Tuning a minibinder against an SgcJ/EcaC family oxidoreductase

The target is an SgcJ/EcaC family oxidoreductase from an unclassified Mesorhizobium, possibly just one domain of it: MRLISRPADAGRAFADAWNRHDMDDFGALFSEDANFVNVVGMWWKNRSEIEAAHRATHETMFRDSRLEGVVASIVELSPGVASVHYAWTLTDAAPLISGC

The starting minibinder is: MSELKGFKLFILEFVDDTRKVVLVYSYDPEDPSKMPENMFQVPKGVEVSEEVKEKLYEHFKEYVKKR

This is the structural model for those sequences.
């Protein structure tokens, strides 16, 4: 399992776990109480929900998908807290896409 | 086959000396004018000042506008 050592590594770590479809490693990227809002407004309110939702989609619509992307910007919001915009491209997903 | 594109906003913080994702907000590049209401929902254990919220809001608006 890879840890995120710098804010710049967040997108790569996310994509690496996504592309291996390893939802244990994917879930481990998040804090226990992390929140995840997808592009259609579904909202997962902790690590367990985030992992379960992606385990379900990576067995179906995302099973053959590949995610890649680039970091577009990084801002330190406060000491030890950073924001990162990540521009991504998803290929080979099934027709019903919920986005992540 | 199909190709989709989008943006994610990650918020990261240290949790027990490990950097973790505490928020992901996914947004639609076809609707860049929306300001997601829940972008400022604060995860447990993170205190976000109004100044930091304003910086995050301006950062998000500027970035979305550039697309």
């Amino acid at each position: 399992m890879r840890l995120i050592s710098r804010p710049a590594d967040a997108g790569r770590a996310f994509a690496d776990a996504w592309n291996r479809h390893d939802m244990d490693d994917f879930g481990a990227l998040f804090s226990e109480d992390a929140n995840f809002v997808n592009v259609v407004g579904m909202w997962w309110k902790n690590r367990s929900e985030i992992e379960a939702a992606h385990r379900a989609t990576h067995e179906t619509m995302f099973r053959d998908s590949r995610l890649e992307g680039v970091v577009a910007s990084i801002v330190e919001l406060s000491p030890g807290v950073a924001s990162v915009h990540y521009a991504w491209t998803l290929t080979d997903a099934a027709p019903l896409i919920s986005g992540c | 086959m199909s190709e989709l594109k989008g943006f994610k906003l990650f918020i990261l913080e240290f949790v027990d000396d490990t950097r973790k994702v505490v928020l992901v907000y996914s947004y639609d590049p076809e609707d860049p004018s929306k300001m997601p209401e829940n972008m400022f929902q604060v995860p447990k254990g993170v205190e976000v000042s109004e100044e930091v919220k304003e910086k995050l809001y301006e950062h998000f608006k500027e970035y979305v506008k550039k697309r």

All structures here are computer models, and the effects on binding are predicted from them rather than measured.

Trial 1 changes the binder's K to I at position 8, I to V at position 11 and S to A at position 26. The predicted effect is positive. In the first strand, I8 gives up lysine's hydrogen bond to the target's C100 backbone but still lies against target F14 and W88, aromatic neighbors that plausibly prefer an uncharged partner. V11 only grazes target S83, where isoleucine rested. In the second strand, A26 loses serine's extra hydrogen bond to target V37 but keeps the backbone pairing. The mutations share the credit, and this design becomes the reference.

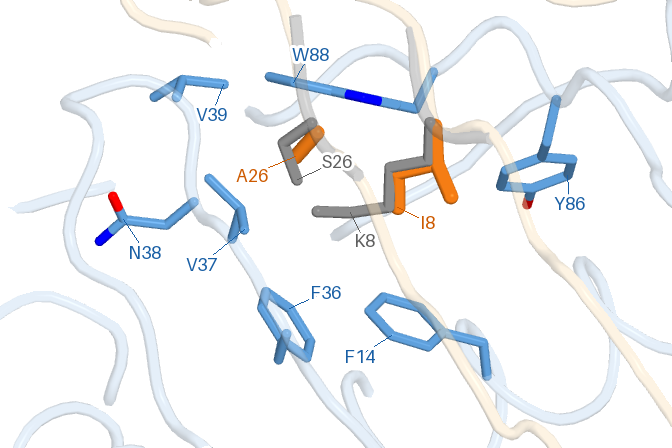
K to I at position 8 and S to A at position 26 near target F14, V37 and W88, with old side chains gray, new ones orange and target residues blue. Only one of the repeated predictions is pictured each time, with dashes for its possible hydrogen bonds; the text follows the consensus of the predictions, so the two can differ.

Trial 2 makes A to E at position 26 and K to M at position 34, with a neutral predicted effect. The longer E26 reaches target F36 and V39 and hydrogen-bonds to the V39 backbone, while loop residue 34 hardly meets the target in either form. The binder's H59 loses a hydrogen bond to target H85. The added contacts bring no net gain, so the reference stays.

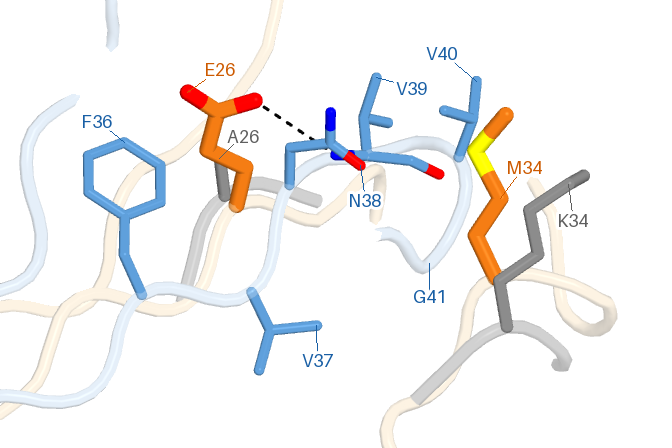
A to E at position 26 and K to M at position 34, with target F36, N38 and V39.

Trial 3 combines L to A at position 9, D to L at position 28 and Q to K at position 41. Here the predicted effect is negative. A9 still touches target H85, though with much less side chain. L28 finds new contacts with target V39 and W88, and loop residue 41 has no lasting contact before or after. Elsewhere, the binder's L4, V24 and L56 lose hydrophobic contacts, which may outweigh what L28 adds. The mutations are dropped.

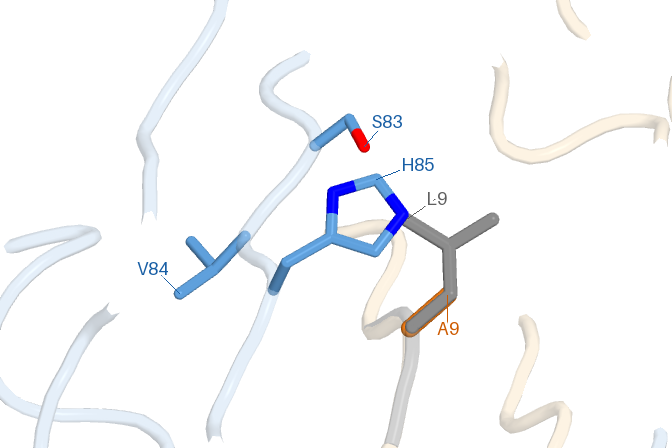
L to A at position 9, beside target S83, V84 and H85.

Trial 4 brings F to Y at position 7, V to Q at position 24 and Y to F at position 27, and the predicted effect is negative. Y7 stays against target A87, but the backbone hydrogen bond to W88 disappears. Q24 puts a polar amide among target F14, F30 and F36, probably an uncomfortable setting for it. F27 still contacts target H85 but lacks the hydroxyl that bonded to it. Any of these could be responsible, and none is kept.

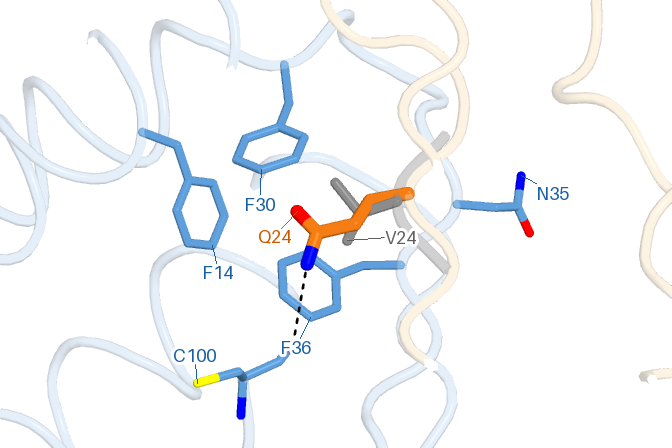
V to Q at position 24, with target F14, F30 and F36.

Trial 5 changes K to Q at position 5, I to P at position 8 and F to Y at position 10. The predicted effect is strongly negative. Proline has no backbone NH to donate, and P8 loses both the strand pairing with target Y86 and the close contact with F14 and W88. Y10 keeps its backbone bond to target V84 but leaves the pocket lined by A10, G11, F14 and Y86, while Q5 loosens from target T89. A disrupted first strand is the likely explanation, and the reference stands.

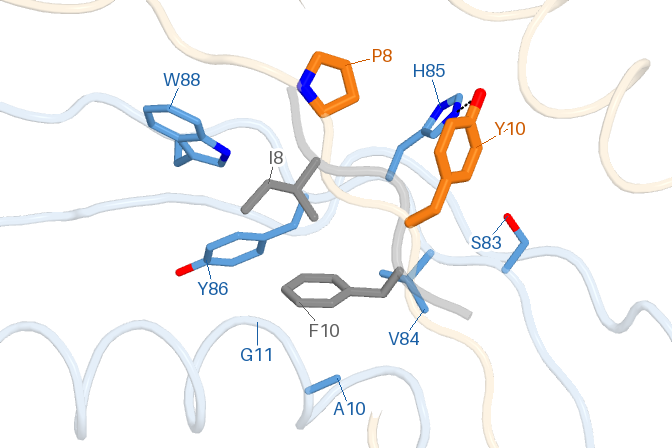
F to Y at position 10 and I to P at position 8, near target V84, Y86 and W88.

In trial 6, F to I at position 7 and F to V at position 10 give a negative predicted effect. I7 touches target H85 and A87 but loses the backbone bond to W88. V10 remains paired with target V84, yet no longer reaches the pocket that phenylalanine filled. The binder's Y27 and H59 also lose interactions with target H85, so the cost may extend beyond the mutated sites. Both phenylalanines stay.

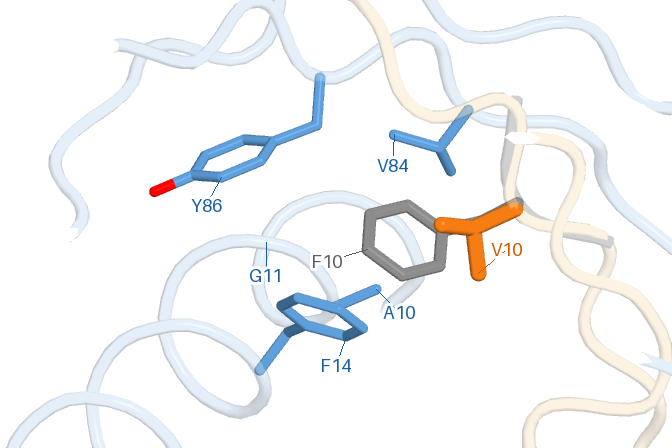
F to V at position 10, with target A10, G11, F14 and Y86.

Trial 7 tries L to V at position 9, P to L at position 36 and F to A at position 60. The effect is predicted to be negative. V9 still meets target H85, loop residue 36 stays clear of the target, and helix residue 60 only brushes H85 either way. The clearest loss is indirect, as the binder's Y27 lets go of H85. Smaller side chains at 9 and 60 may leave that tyrosine less well supported. The reference is unchanged.

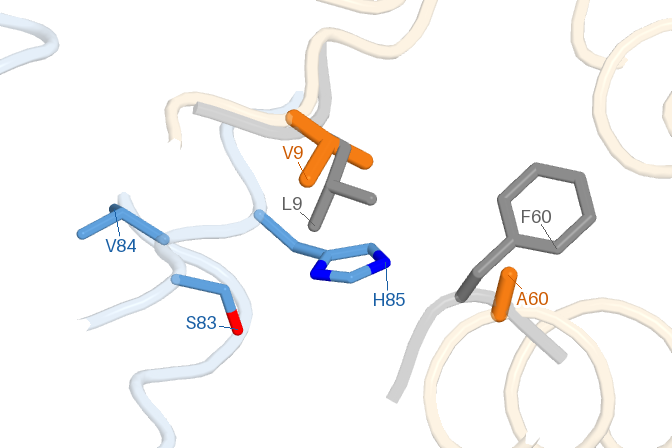
L to V at position 9 and F to A at position 60, around target H85.

Trial 8 makes M to S at position 1, F to L at position 14 and F to E at position 40, for a positive predicted effect. S1 largely gives up methionine's contact with target D92. L14 sits against target G80 as phenylalanine did, now with a backbone hydrogen bond, and loop residue E40 just skims target W43. The binder's T18 and R19 also engage the target's N-terminal L3 and I4. Better backbone pairing may explain the gain, though no mutation is tested alone. This is the new reference.

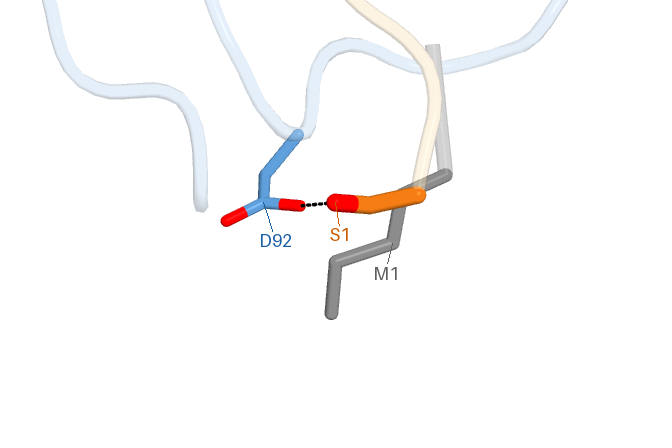
M to S at position 1, next to target D92.

For trial 9, L to A at position 12 and V to I at position 22, the predicted effect is neutral. A12 loses leucine's contacts with target P7 and A10 but keeps its backbone bond to A82. I22 pairs with target N35 just as valine did. The backbone seems to matter more than the side chain at these strand positions. Neither mutation is carried forward.

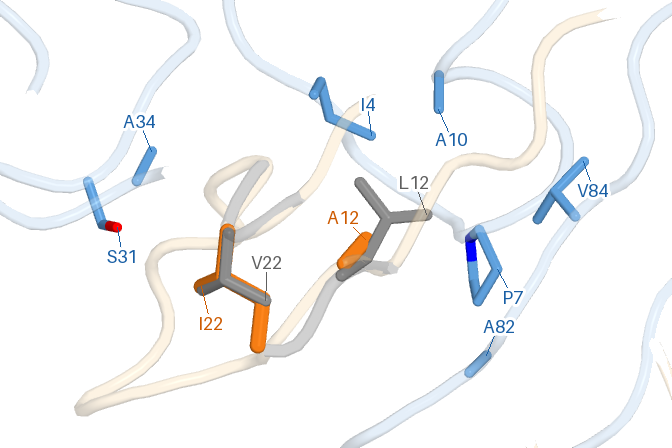
L to A at position 12 and V to I at position 22, with target P7, A10, A34 and A82.

Trial 10 changes G to Q at position 6, Y to W at position 27 and L to A at position 56. Its predicted effect is large and negative. Q6 gains contacts with target V39 and W88, but the binder's neighboring K5, F7 and I8 all lose interactions, suggesting that the new side chain crowds the strand. W27 loses both the hydrogen bond and the contact with target H85. In the helix, A56 barely reaches target L77, which leucine leaned against. All three are discarded.

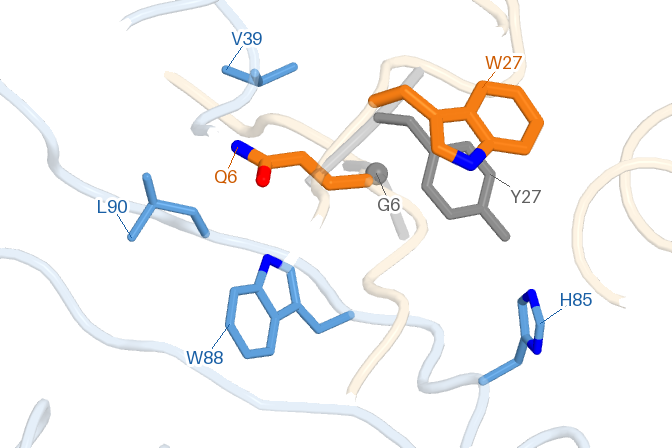
G to Q at position 6 and Y to W at position 27, with target V39, H85 and W88.

Trial 11 pairs L to F at position 12 with R to E at position 19, and the predicted effect comes out negative. F12 trades target P7 for I4 and V84. E19 keeps its backbone pairing with target I4 and adds a hydrogen bond to the R6 backbone. These local contacts do not explain the result, although the binder's A26 and Q41 lose contacts farther away. The reference holds.

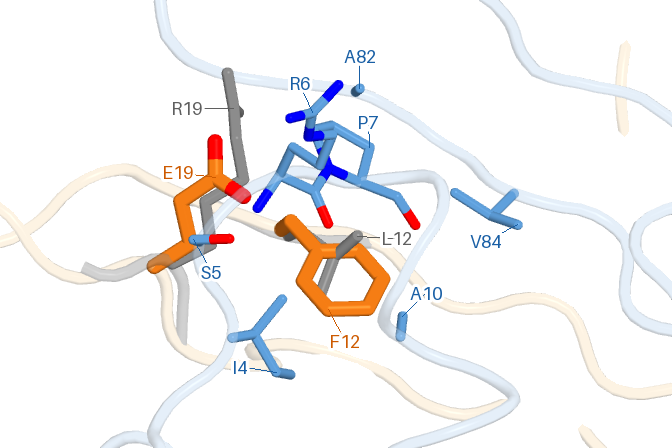
L to F at position 12 and R to E at position 19, near target I4, R6, P7 and A10.

Trial 12 introduces L to F at position 9, F to A at position 10 and E to D at position 47. Overall, the predicted effect is neutral. F9 spans target S83 and H85, while A10 vacates the pocket and keeps only its backbone bond to target V84. Loop residue 47 loses a marginal contact with target S78. The larger F9 and new contacts from the binder's I8 and L12 may compensate, so the ring at position 10 does not appear indispensable. These mutations are not kept.

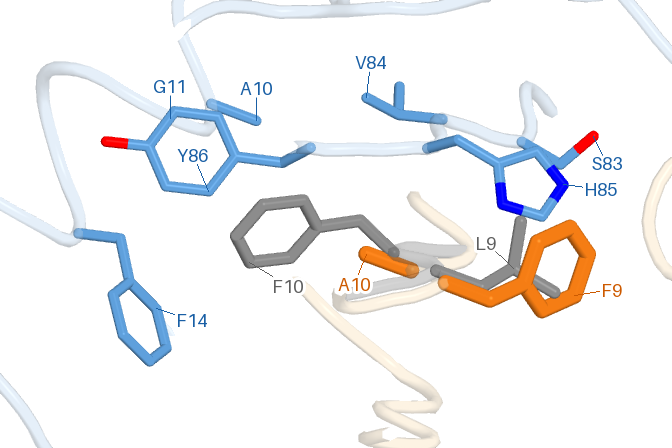
F to A at position 10 and L to F at position 9, with target F14, S83, H85 and Y86.

With R to N at position 19 and V to A at position 24, trial 13 has a positive predicted effect. N19 keeps the pairing with target I4 and adds hydrogen bonds to the backbone of I4 and S5, a job well suited to a short amide. It also removes a positive charge from beside target R6. A24 loses contact with target F30 but keeps F36 and its backbone bonds to N35 and V37. Either mutation could account for the gain, and both enter the reference.

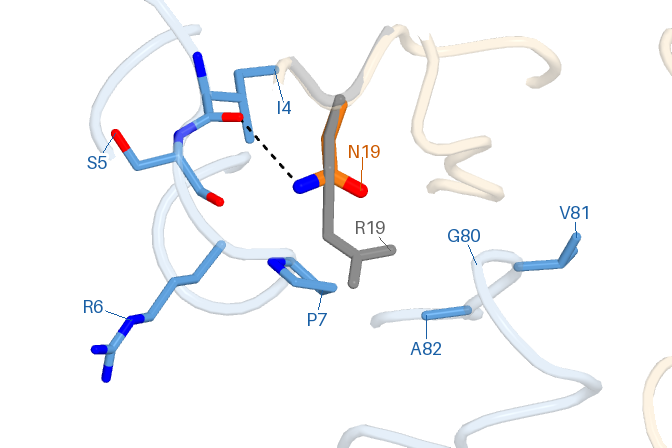
R to N at position 19, alongside target I4, S5, R6 and P7.

Trial 14 combines F to Y at position 7, L to A at position 12 and Q to K at position 41. The predicted effect is negative. Y7 keeps its interactions with target A87 and W88 and adds H85, A12 again gives up target P7 and A10, and K41 makes no stable contact. Since alanine at 12 is tolerated in trial 9, suspicion leans toward the other two, but their contacts show no clear cause. The reference stays.

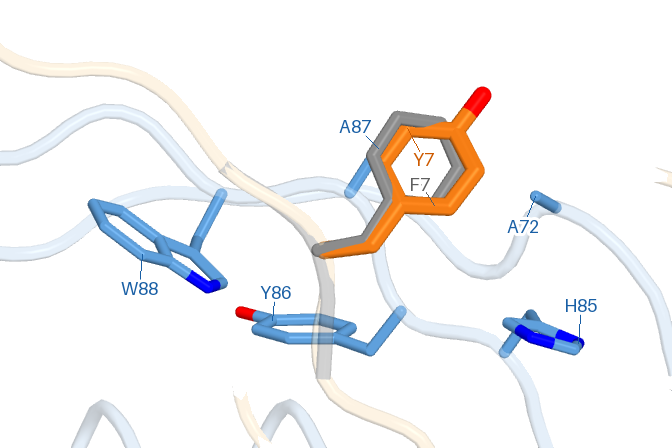
F to Y at position 7, with target H85, A87 and W88.

Trial 15 makes L to A at position 9 and Y to F at position 25, with a negative predicted effect. F25 rests on target V37 as tyrosine did. A9 keeps target H85 but loses S83, and the binder's helix residues H59 and E62 lose hydrogen bonds to the target. Each trial that shrinks position 9 fares worse, hinting that bulk here supports the region around H85. Neither mutation is retained.

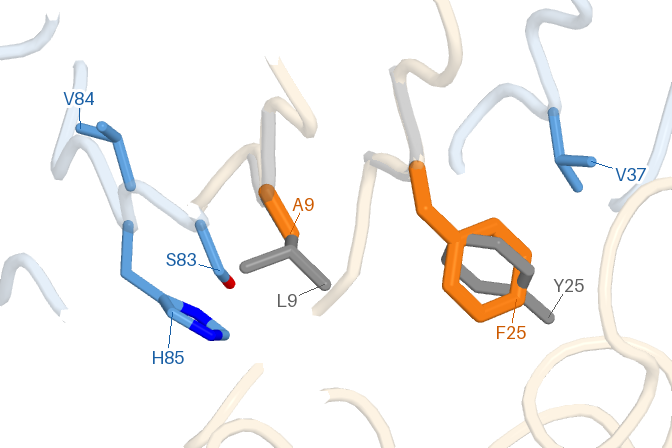
L to A at position 9 and Y to F at position 25, with target V37, S83 and H85.

In trial 16, E to P at position 3 and A to D at position 26 produce a negative predicted effect. P3 keeps target T91 but loses T89, and the binder's S2 loses its backbone bond to target D92. D26 gains a backbone bond with target V39. Glutamate at 26 is tolerated in trial 2, so proline fraying the first strand is the likelier cause, though aspartate may contribute. The reference is kept.

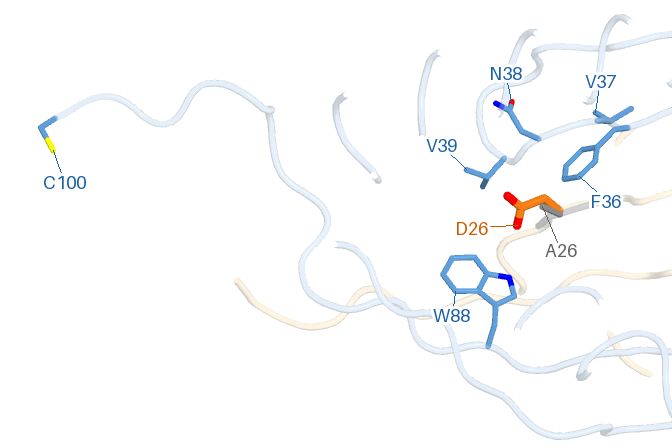
A to D at position 26, near target V37, N38 and V39.

Trial 17 changes L to A at position 12, Q to K at position 41 and Y to F at position 63. The predicted effect is negative. A12 sheds the same contacts as before, and K41 now touches target W43. Just past the helix, F63 keeps tyrosine's contacts with target A72, S73 and H85 but cannot hydrogen-bond to the A72 backbone. That missing hydroxyl is a plausible cost, although lysine at 41 also appears only in designs that fare worse. The mutations are set aside.

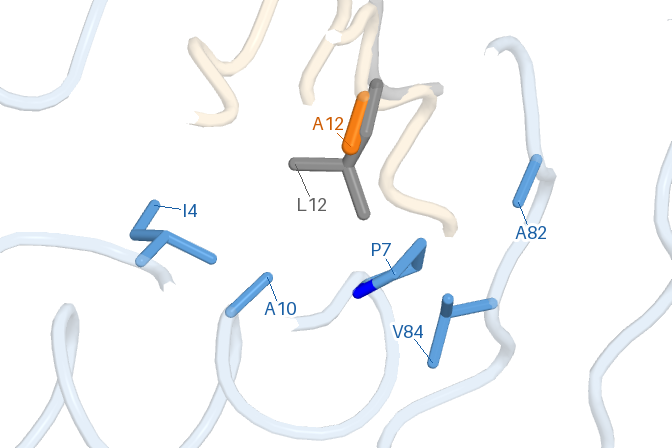
L to A at position 12, with target P7, A10 and A82.

Trial 18 tries F to M at position 10, K to F at position 55 and L to N at position 56, and its predicted effect is negative. M10 keeps target A10 and F14 but loses G11 and Y86. Helix residues 55 and 56 both come away from target L77, and the binder's H59 loses its hydrogen bond to target S73. As with alanine in trial 10, replacing L56 probably weakens a hydrophobic anchor for the helix. The reference is unchanged.

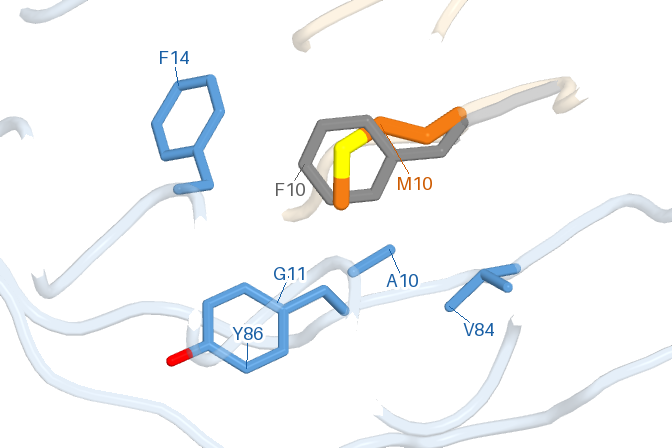
F to M at position 10, with target A10, G11, F14 and Y86.

The best design is the one from trial 13, which also carries the mutations from trials 1 and 8. Its modelled interface is confident, and its predicted binding is far better than that of the starting design.

Its sequence is: SSELKGFILFVLELVDDTNKVVLAYAYDPEDPSKMPENMEQVPKGVEVSEEVKEKLYEHFKEYVKKR

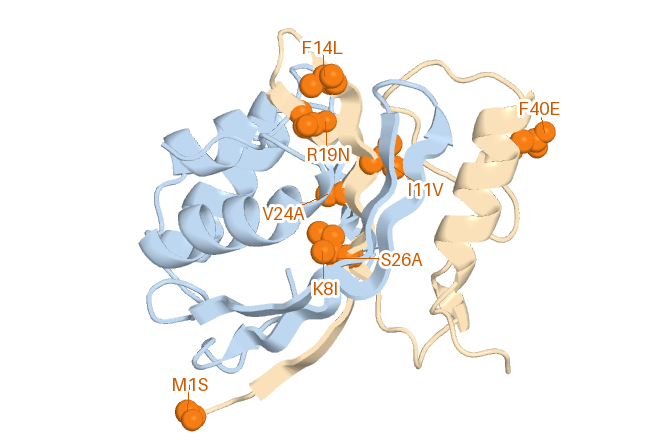
The whole final complex, with the target pale blue, the binder pale orange and side chains that differ from the start shown as orange spheres.

For this target, the predictions favor a binder built on backbone pairing, with a first strand running along target G80 to D92 and a second along L29 to V37. On the first strand, they favor glycine at 6, phenylalanine at 7, a hydrophobic residue such as isoleucine at 8 against target F14 and W88, and at least leucine's bulk at 9 beside target H85. Phenylalanine at 10 fills a pocket, though alanine is tolerated alongside a larger residue at 9. On the second strand, they favor asparagine at 19 for the target's N-terminal backbone and small nonpolar residues at 24 and 26, with 26 also accepting glutamate.

Beyond the strand pairing, the favored binder keeps the hydroxyls of Y27 and Y63 for target H85 and A72, H59 against the target's strands around S73 and H85, and L56 on target L77. The predictions argue against proline in the first strand, glutamine at 6 or 24, lysine at 41, and small or polar replacements for L56. Because every trial changes several residues, these preferences are inferred from combinations.